The starting design is an antibody Fv that sits against helices and a short strand of BEN domain-containing protein 5. No assay stands behind this account: all structures and effects on binding are a model's predictions.

Target: MDKYILDNGKVHLGSGIWVDEEKWHQLQVTQGDSKYTKNLAVMIWGTDVLKNRSVTGVATKKKKDAVPKPPLSPHKLSIVRECLYDRIAQETVDETEIAQRLSKVNKYICEKIMDINKSCKNEERREAKYNLQ

Starting design: VH: QVQLVQSGAEVKKPGASVKVSCKAFGYTFTRFYIHWVRQAPGQGLEWVGWIHPNNGRTNYAQKFQGRVTMTRDTSISTAYMELSRLRSDDTAVYYCARSLSPYFGANIWGQGTMVTVSS VL: DIQMTQSPSSVSASVGDRVTIACRASESVSSYLNWYQQRPGKAPQLLIYAAKLLRSGVPSRFSGSGSGTDFTLTINSLQPEDFATYYCQQNSNSLSTFGGGTKLEIK

Modelled complex:
Amino acid sequence: MDKYILDNGKVHLGSGIWVDEEKWHQLQVTQGDSKYTKNLAVMIWGTDVLKNRSVTGVATKKKKDAVPKPPLSPHKLSIVRECLYDRIAQETVDETEIAQRLSKVNKYICEKIMDINKSCKNEERREAKYNLQ
Amino acid sequence: QVQLVQSGAEVKKPGASVKVSCKAFGYTFTRFYIHWVRQAPGQGLEWVGWIHPNNGRTNYAQKFQGRVTMTRDTSISTAYMELSRLRSDDTAVYYCARSLSPYFGANIWGQGTMVTVSS
Amino acid sequence: DIQMTQSPSSVSASVGDRVTIACRASESVSSYLNWYQQRPGKAPQLLIYAAKLLRSGVPSRFSGSGSGTDFTLTINSLQPEDFATYYCQQNSNSLSTFGGGTKLEIK
């Protein structure tokens, strides 16, 4: 199946991954690699899956006795990387620039996962305070 | 170093065919679609079609259906456009250009190949 | 086929001027619209993709706007190197159509 085919309100991103066409159009006008990558990750996995995963599956040493979260699918992660590559390659043919910008994909997704989890913790704390009243 | 290099100018008689080549350098040929776009002297750009180099699939503008054939040879990173039953109004510069998909802009263009059709 | 109408067909302007070029599609192309610059005797070059996103190295005096059927290219503070022909191109349906072009000339 060819990449970026529009079919029945969906866009093919490769390897059988389809996303909503309307959200895809909104993504195409998004400015900046970080915002593009973060929004694409939400489109592919969803916030529920992202909040329960880590990018690499390696537990951080900052949390004692932490159980490692399962990693994101390598298949889907490679699709995010390829889509960002395709976006950058529209802008430039400089391979050094492409490699440098592409090297930050895991960082952006990790930042998005952390933001989702931070939001969830804040909501739980607010609910706990209210219920103690 | 990323570039597309096209074959030289052609002079043809009406009724003949022409085959223009487009060789890719400095990038993975099979990753990018190749478009063909022509421009008659003093006129605007006219899209002819595209070929997907990996699988050889093509899509042609309705105007060229039945007269154009686009092919490629992945072993030498080269795309071809053949236009048959030439007419004087086929006189134009023929460009190849690459894009990542039909929905993306063409970010590298060949230098163009002048095709002149005259009796 | 989706038809693309560019206006004006030519513009006469001076260095330092602001120029706006319009492109209209016969049906919605969403944001699948590109802008190209072509200097005399040269191949076209991509300036703007996805209606408004600049290619790397394109000066910030170029901007694109619009979605659906109505699009504009704006050049602020024209420079001598900007005198060229500009084309819009839609590619929303795996086919492609160029506008007729707008020639930007020195006044």

Binder residues are marked HC (heavy chain) or LC (light chain) and numbered sequentially along each chain. Unmarked residues are the target's.

The third HC loop lies across Y4 and L6 on the strand and D86, A89 and Q90 on a helix. The second HC loop reaches D2, while the LC meets H25, V29, Q31, Q90 and E91.

## Mutant 1

HC L100R replaces a leucine resting against D86 and A89, and LC S30G removes a serine touching H25. The pair is expected to enhance affinity and becomes the running best. HC R100 forms a salt bridge with D86 and touches Y4, while LC G30 makes no lasting contact. The bridge may outweigh repulsion from nearby K3, though neither edit is tested alone.

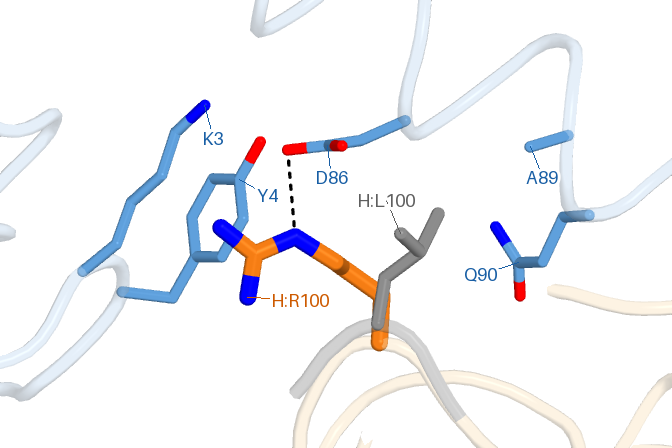
HC L100R near target K3, Y4 and D86, with the old side chain gray, the new orange and the target's residues blue. Throughout, dashed lines are the polar contacts of just the one model drawn; the text counts only contacts that most of the models share.

## Mutant 2

HC F32Y alters a first-loop residue with no stable contact, and HC N107V removes an asparagine that touches Q90 and hydrogen-bonds to the A89 backbone. This is expected to help, and both edits carry forward. HC Y32 hydrogen-bonds to Y85, HC V107 stays against Q90, and LC S31 gains a bond to H25. These gains may offset the lost bonds to A89 and from HC G105 to Q90.

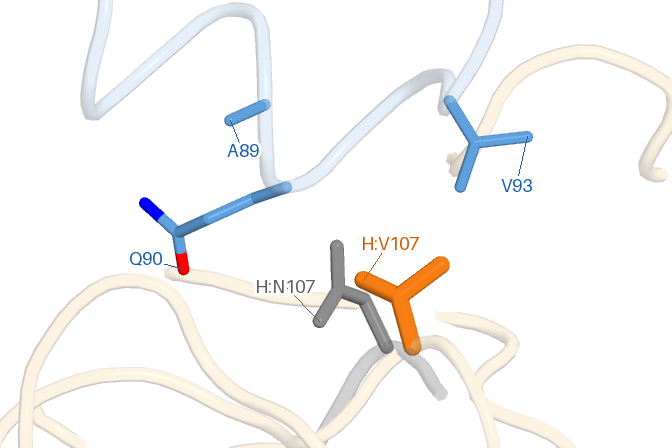
HC N107V beside target A89, Q90 and V93.

## Mutant 3

HC R100F replaces the arginine that bridges to D86 and now touches Y85 and A89. LC S31T alters a serine hydrogen-bonded to H25. Together they are expected to reduce affinity sharply, so the running best stands. The binder cannot be placed reliably, which leaves the missing positive charge as only a suspect.

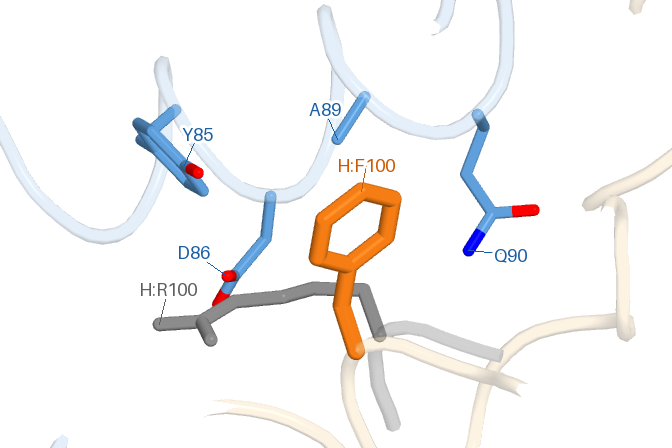
HC R100F near target Y85, D86 and A89.

## Mutant 4

HC R98P replaces an arginine grazing V93. LC Y32L removes a tyrosine that lies against L6 and H25 and hydrogen-bonds to W24 and the Y4 backbone. The mutant is expected to hurt and is dropped. LC L32 keeps only H25, and HC P98 has no regular partner. Leucine cannot supply the hydroxyl's bonds, and proline may also distort the base of the third HC loop.

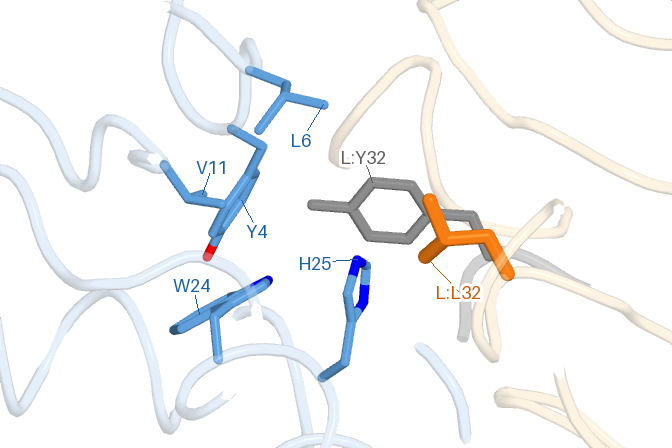
LC Y32L among target Y4, L6, W24 and H25.

## Mutant 5

HC Y32R changes the tyrosine bonded to Y85, and HC Y103P the one against Y4 and I5. A large reduction in affinity is expected, and neither edit is kept. HC R32 still bonds to Y85, while HC P103 touches only Y4. Proline may cover the strand poorly or bend the loop, although the added charge could also be costly.

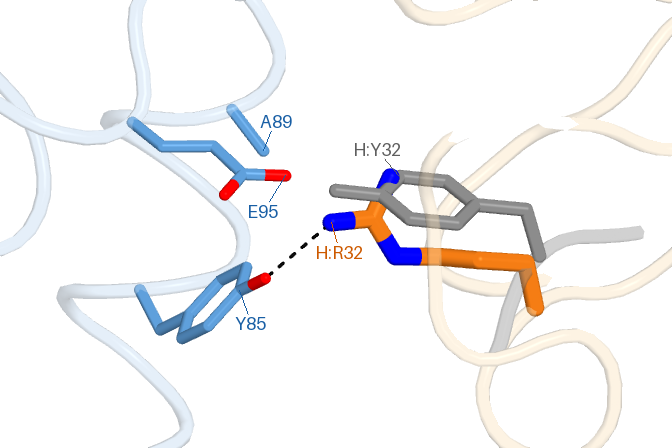
HC Y32R near target Y85, A89 and E95.

## Mutant 6

HC R100F again replaces the partner of D86, now with HC Y103F at the contact with Y4 and I5. This is expected to hurt badly, and the running best holds. HC F100 touches D86 and Q90 without a salt bridge, and HC F103 moves to L6. Both mutants carrying HC F100 fare poorly, suggesting that this acidic spot prefers a cation to a nonpolar ring.

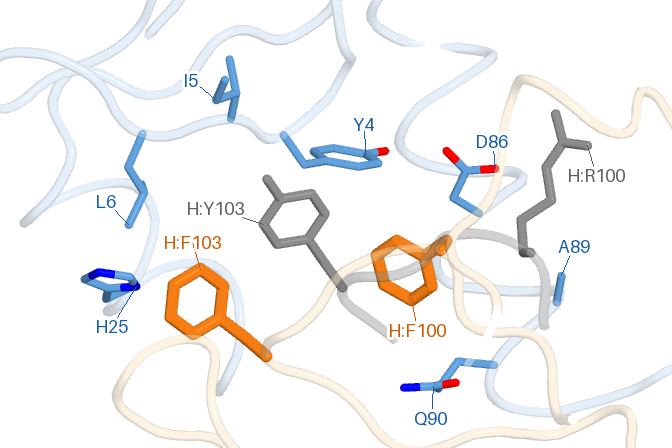
HC R100F and HC Y103F with target Y4, I5, L6, D86 and Q90.

## Mutant 7

HC R57D reverses a charge paired with D2, and HC F104R replaces a ring lying against Y4, D86 and Q90. The edits are expected to reduce affinity greatly and are discarded. No dependable structure emerges. Repulsion from D2 and the loss of the ring are both plausible causes.

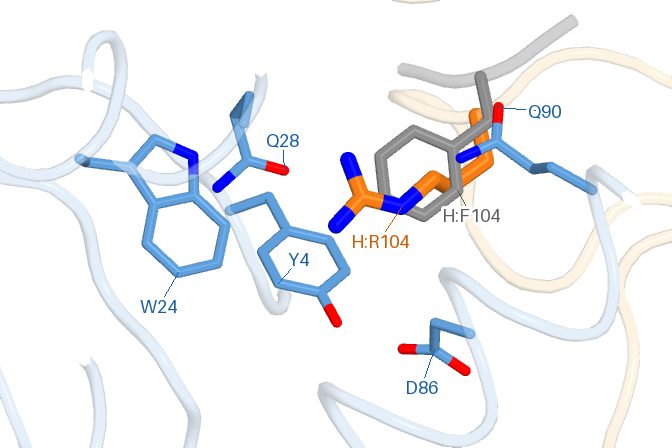
HC F104R among target Y4, D86 and Q90.

## Mutant 8

HC R98K alters the arginine at the edge of V93, and LC S56G trims a serine bonded to E91 backbone to backbone. The changes are expected to hurt, so they are left behind. Both contacts survive and do not explain the result. Glycine may loosen the second LC loop, or lysine may support the HC loop less well.

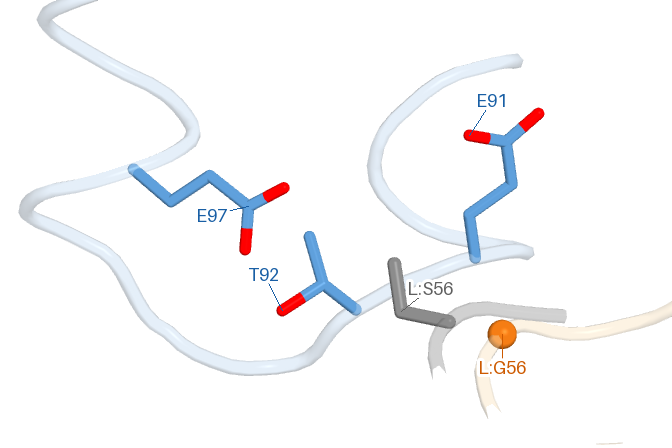
LC S56G beside target E91, T92 and E97.

## Mutant 9

HC I108R replaces an isoleucine against V93. LC Y49W enlarges a framework tyrosine that touches Q90 and hydrogen-bonds to E91. Affinity is expected to stay about the same, and the running best is retained. HC R108 still meets V93, while LC W49 spreads over R87, Q90 and E91 without the hydrogen bond. New HC bonds to D2 and lost HC contacts with Y85 may roughly cancel.

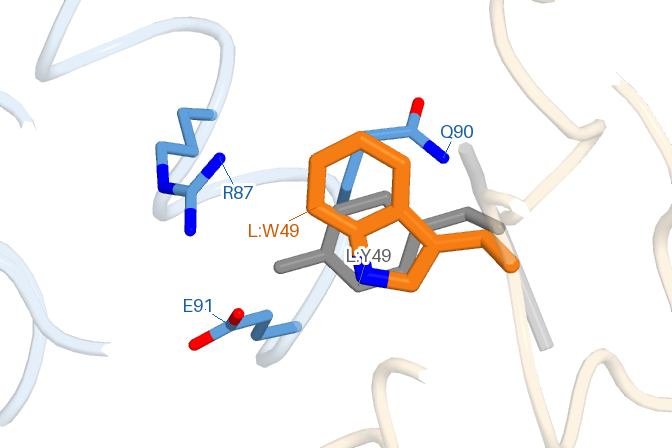
LC Y49W against target R87, Q90 and E91.

## Mutant 10

HC S101G removes a serine touching Y4, and HC A106L enlarges a residue with no persistent target contact. The pair is expected to enhance affinity and becomes the running best. Neither new residue holds a contact, so the effect is probably indirect, through the shape of the third HC loop. HC R100 returns to Y4, near K3, and HC N55 bonds to D2, while contacts with Y85 are lost.

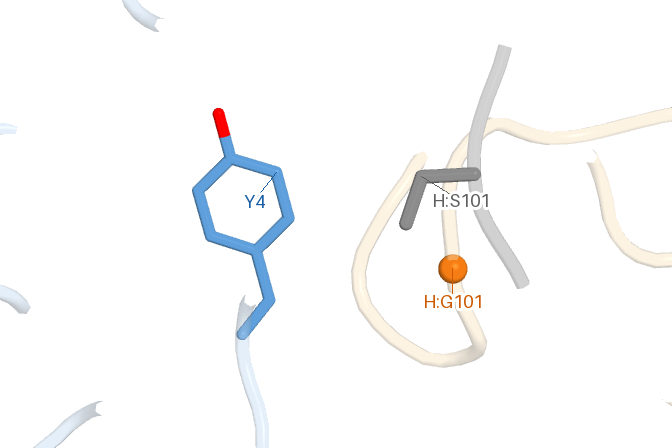
HC S101G beside target Y4.

## Mutant 11

HC G105R adds a long side chain to a glycine whose backbone bonds to Q90 in the running best. HC V107T makes another neighbour of Q90 polar. This is expected to hurt severely and is not kept. The binder's placement is uncertain, but the close approach to Q90 may leave no room for arginine.

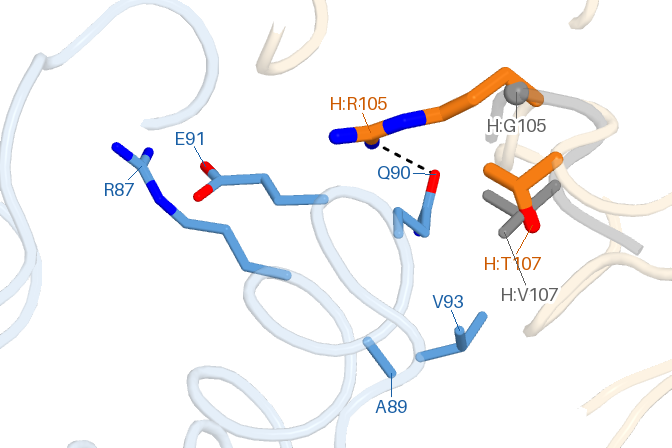
HC G105R and HC V107T near target R87, A89, Q90 and E91.

## Mutant 12

HC G105D changes the same glycine at Q90, and LC L54I alters a leucine that brushes E91. The expected loss of affinity is large, and both edits are dropped. There is no trustworthy structure to inspect. Poor results with either charge suggest that HC G105 matters for its small size or backbone freedom, though each mutant has a second edit.

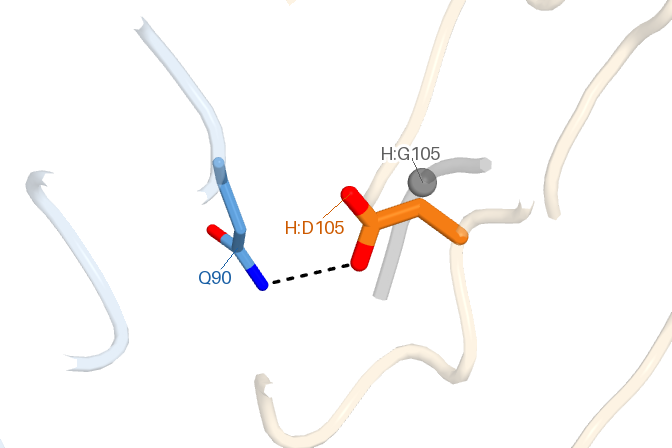
HC G105D beside target Q90.

## Mutant 13

LC L53Y replaces a leucine against V29 and Q31, and LC S56Y a serine bonded to E97 and the E91 backbone. The two are expected to reduce affinity steeply, leaving the running best in place. The new contacts cannot be read with confidence. Two bulky rings may crowd this loop.

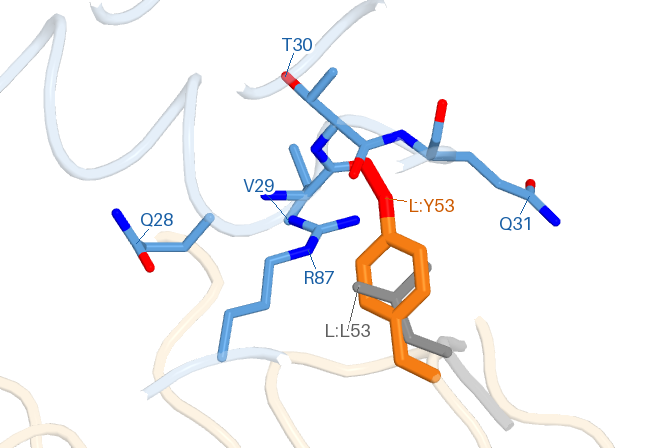
LC L53Y near target Q28, V29 and Q31.

## Mutant 14

HC Y103I replaces the tyrosine now resting on L6, and LC L54Y enlarges the leucine skimming E91. The combination is expected to hurt and is set aside. HC I103 meets Y4 instead, LC Y54 stays marginal, and LC R55 lies less snugly against Q90. A branched side chain may cover the strand less well than tyrosine.

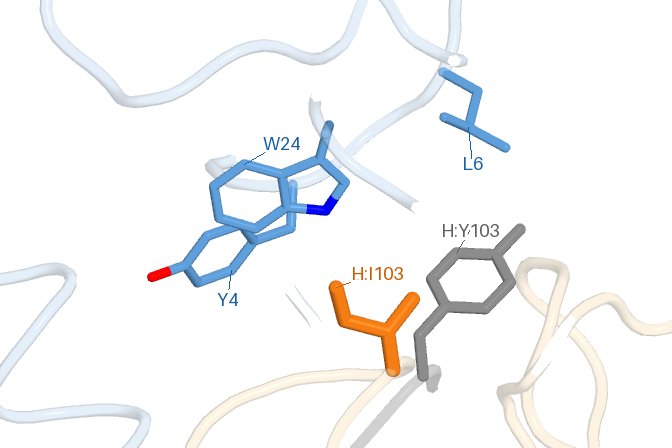
HC Y103I near target Y4, L6 and W24.

## Mutant 15

HC V107F enlarges the valine at Q90. LC Y32Q replaces a ring that now bonds to H25 and touches Q28. Affinity is expected to fall markedly, so neither edit survives. HC F107 spans Q90 through V93, and LC Q32 keeps H25 but loses Q28. LC R55 and LC S56 lose their bonds to the target backbone, suggesting that the new ring intrudes on the LC's hold.

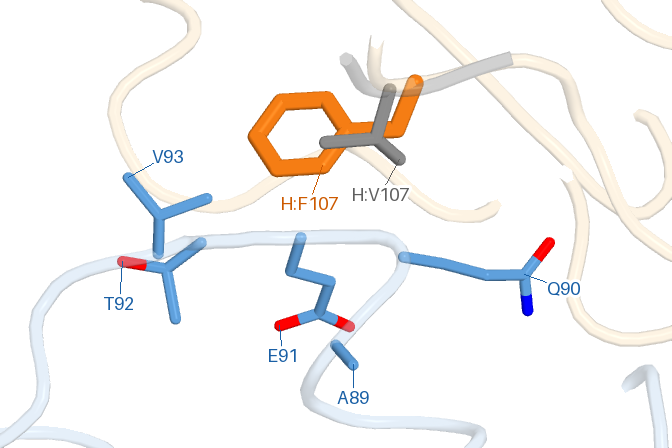
HC V107F along target Q90, E91, T92 and V93.

## Mutant 16

HC F104L shrinks the ring against Y4, D86 and Q90. LC R55L removes an arginine that touches E91 and bonds to the Q90 backbone. The mutant is expected to hurt greatly and is rejected. HC L104 loses Y4, LC L55 only grazes Q90, and the whole binder shifts. Either original residue may help fix its orientation.

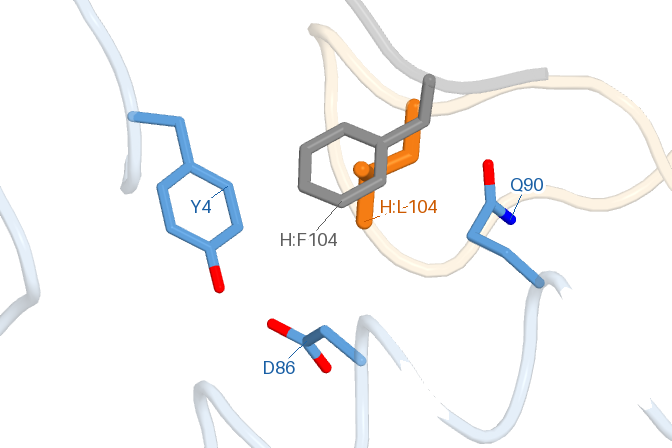
HC F104L among target Y4, D86 and Q90.

## The final design

Mutant 10 is the overall best, with predicted binding far better than the start. It carries HC F32Y, HC L100R, HC S101G, HC A106L, HC N107V and LC S30G.

Final design: VH: QVQLVQSGAEVKKPGASVKVSCKAFGYTFTRYYIHWVRQAPGQGLEWVGWIHPNNGRTNYAQKFQGRVTMTRDTSISTAYMELSRLRSDDTAVYYCARSRGPYFGLVIWGQGTMVTVSS VL: DIQMTQSPSSVSASVGDRVTIACRASESVGSYLNWYQQRPGKAPQLLIYAAKLLRSGVPSRFSGSGSGTDFTLTINSLQPEDFATYYCQQNSNSLSTFGGGTKLEIK

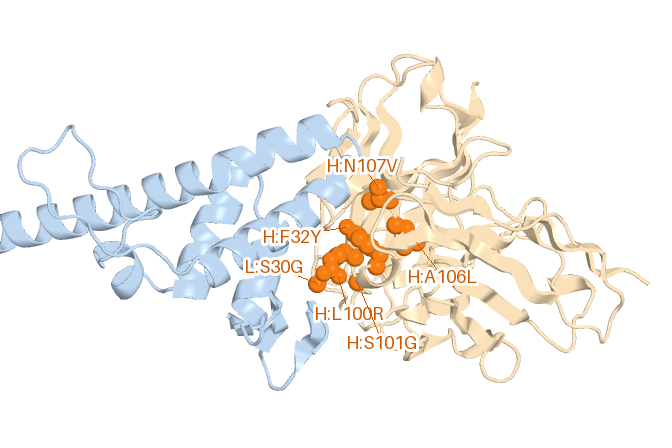
The final complex, with the target pale blue, the binder pale orange and side chains that differ from the start as orange spheres.

Because the edits come in pairs, preferences at single positions are inferences. In the third HC loop, the predictions favor a cation, HC R100, facing D86, and aromatic rings, HC Y103 and HC F104, over L6 and Y4. Beside Q90 they favor compact residues, HC G105 and nonpolar HC V107. Polar HC H52 and HC N55 hold D2 at the edge.

On the LC they favor the ring and hydroxyl of LC Y32 at H25, aliphatic LC L53 at V29, and LC R55 and LC S56 bonding to the backbone of Q90 and E91. LC Y49 appears to tolerate another aromatic, and HC I108 an arginine. The predictions argue against giving up the HC R100 salt bridge, removing the central rings, putting proline in the third HC loop, or adding bulk at HC G105, HC V107 or the second LC loop.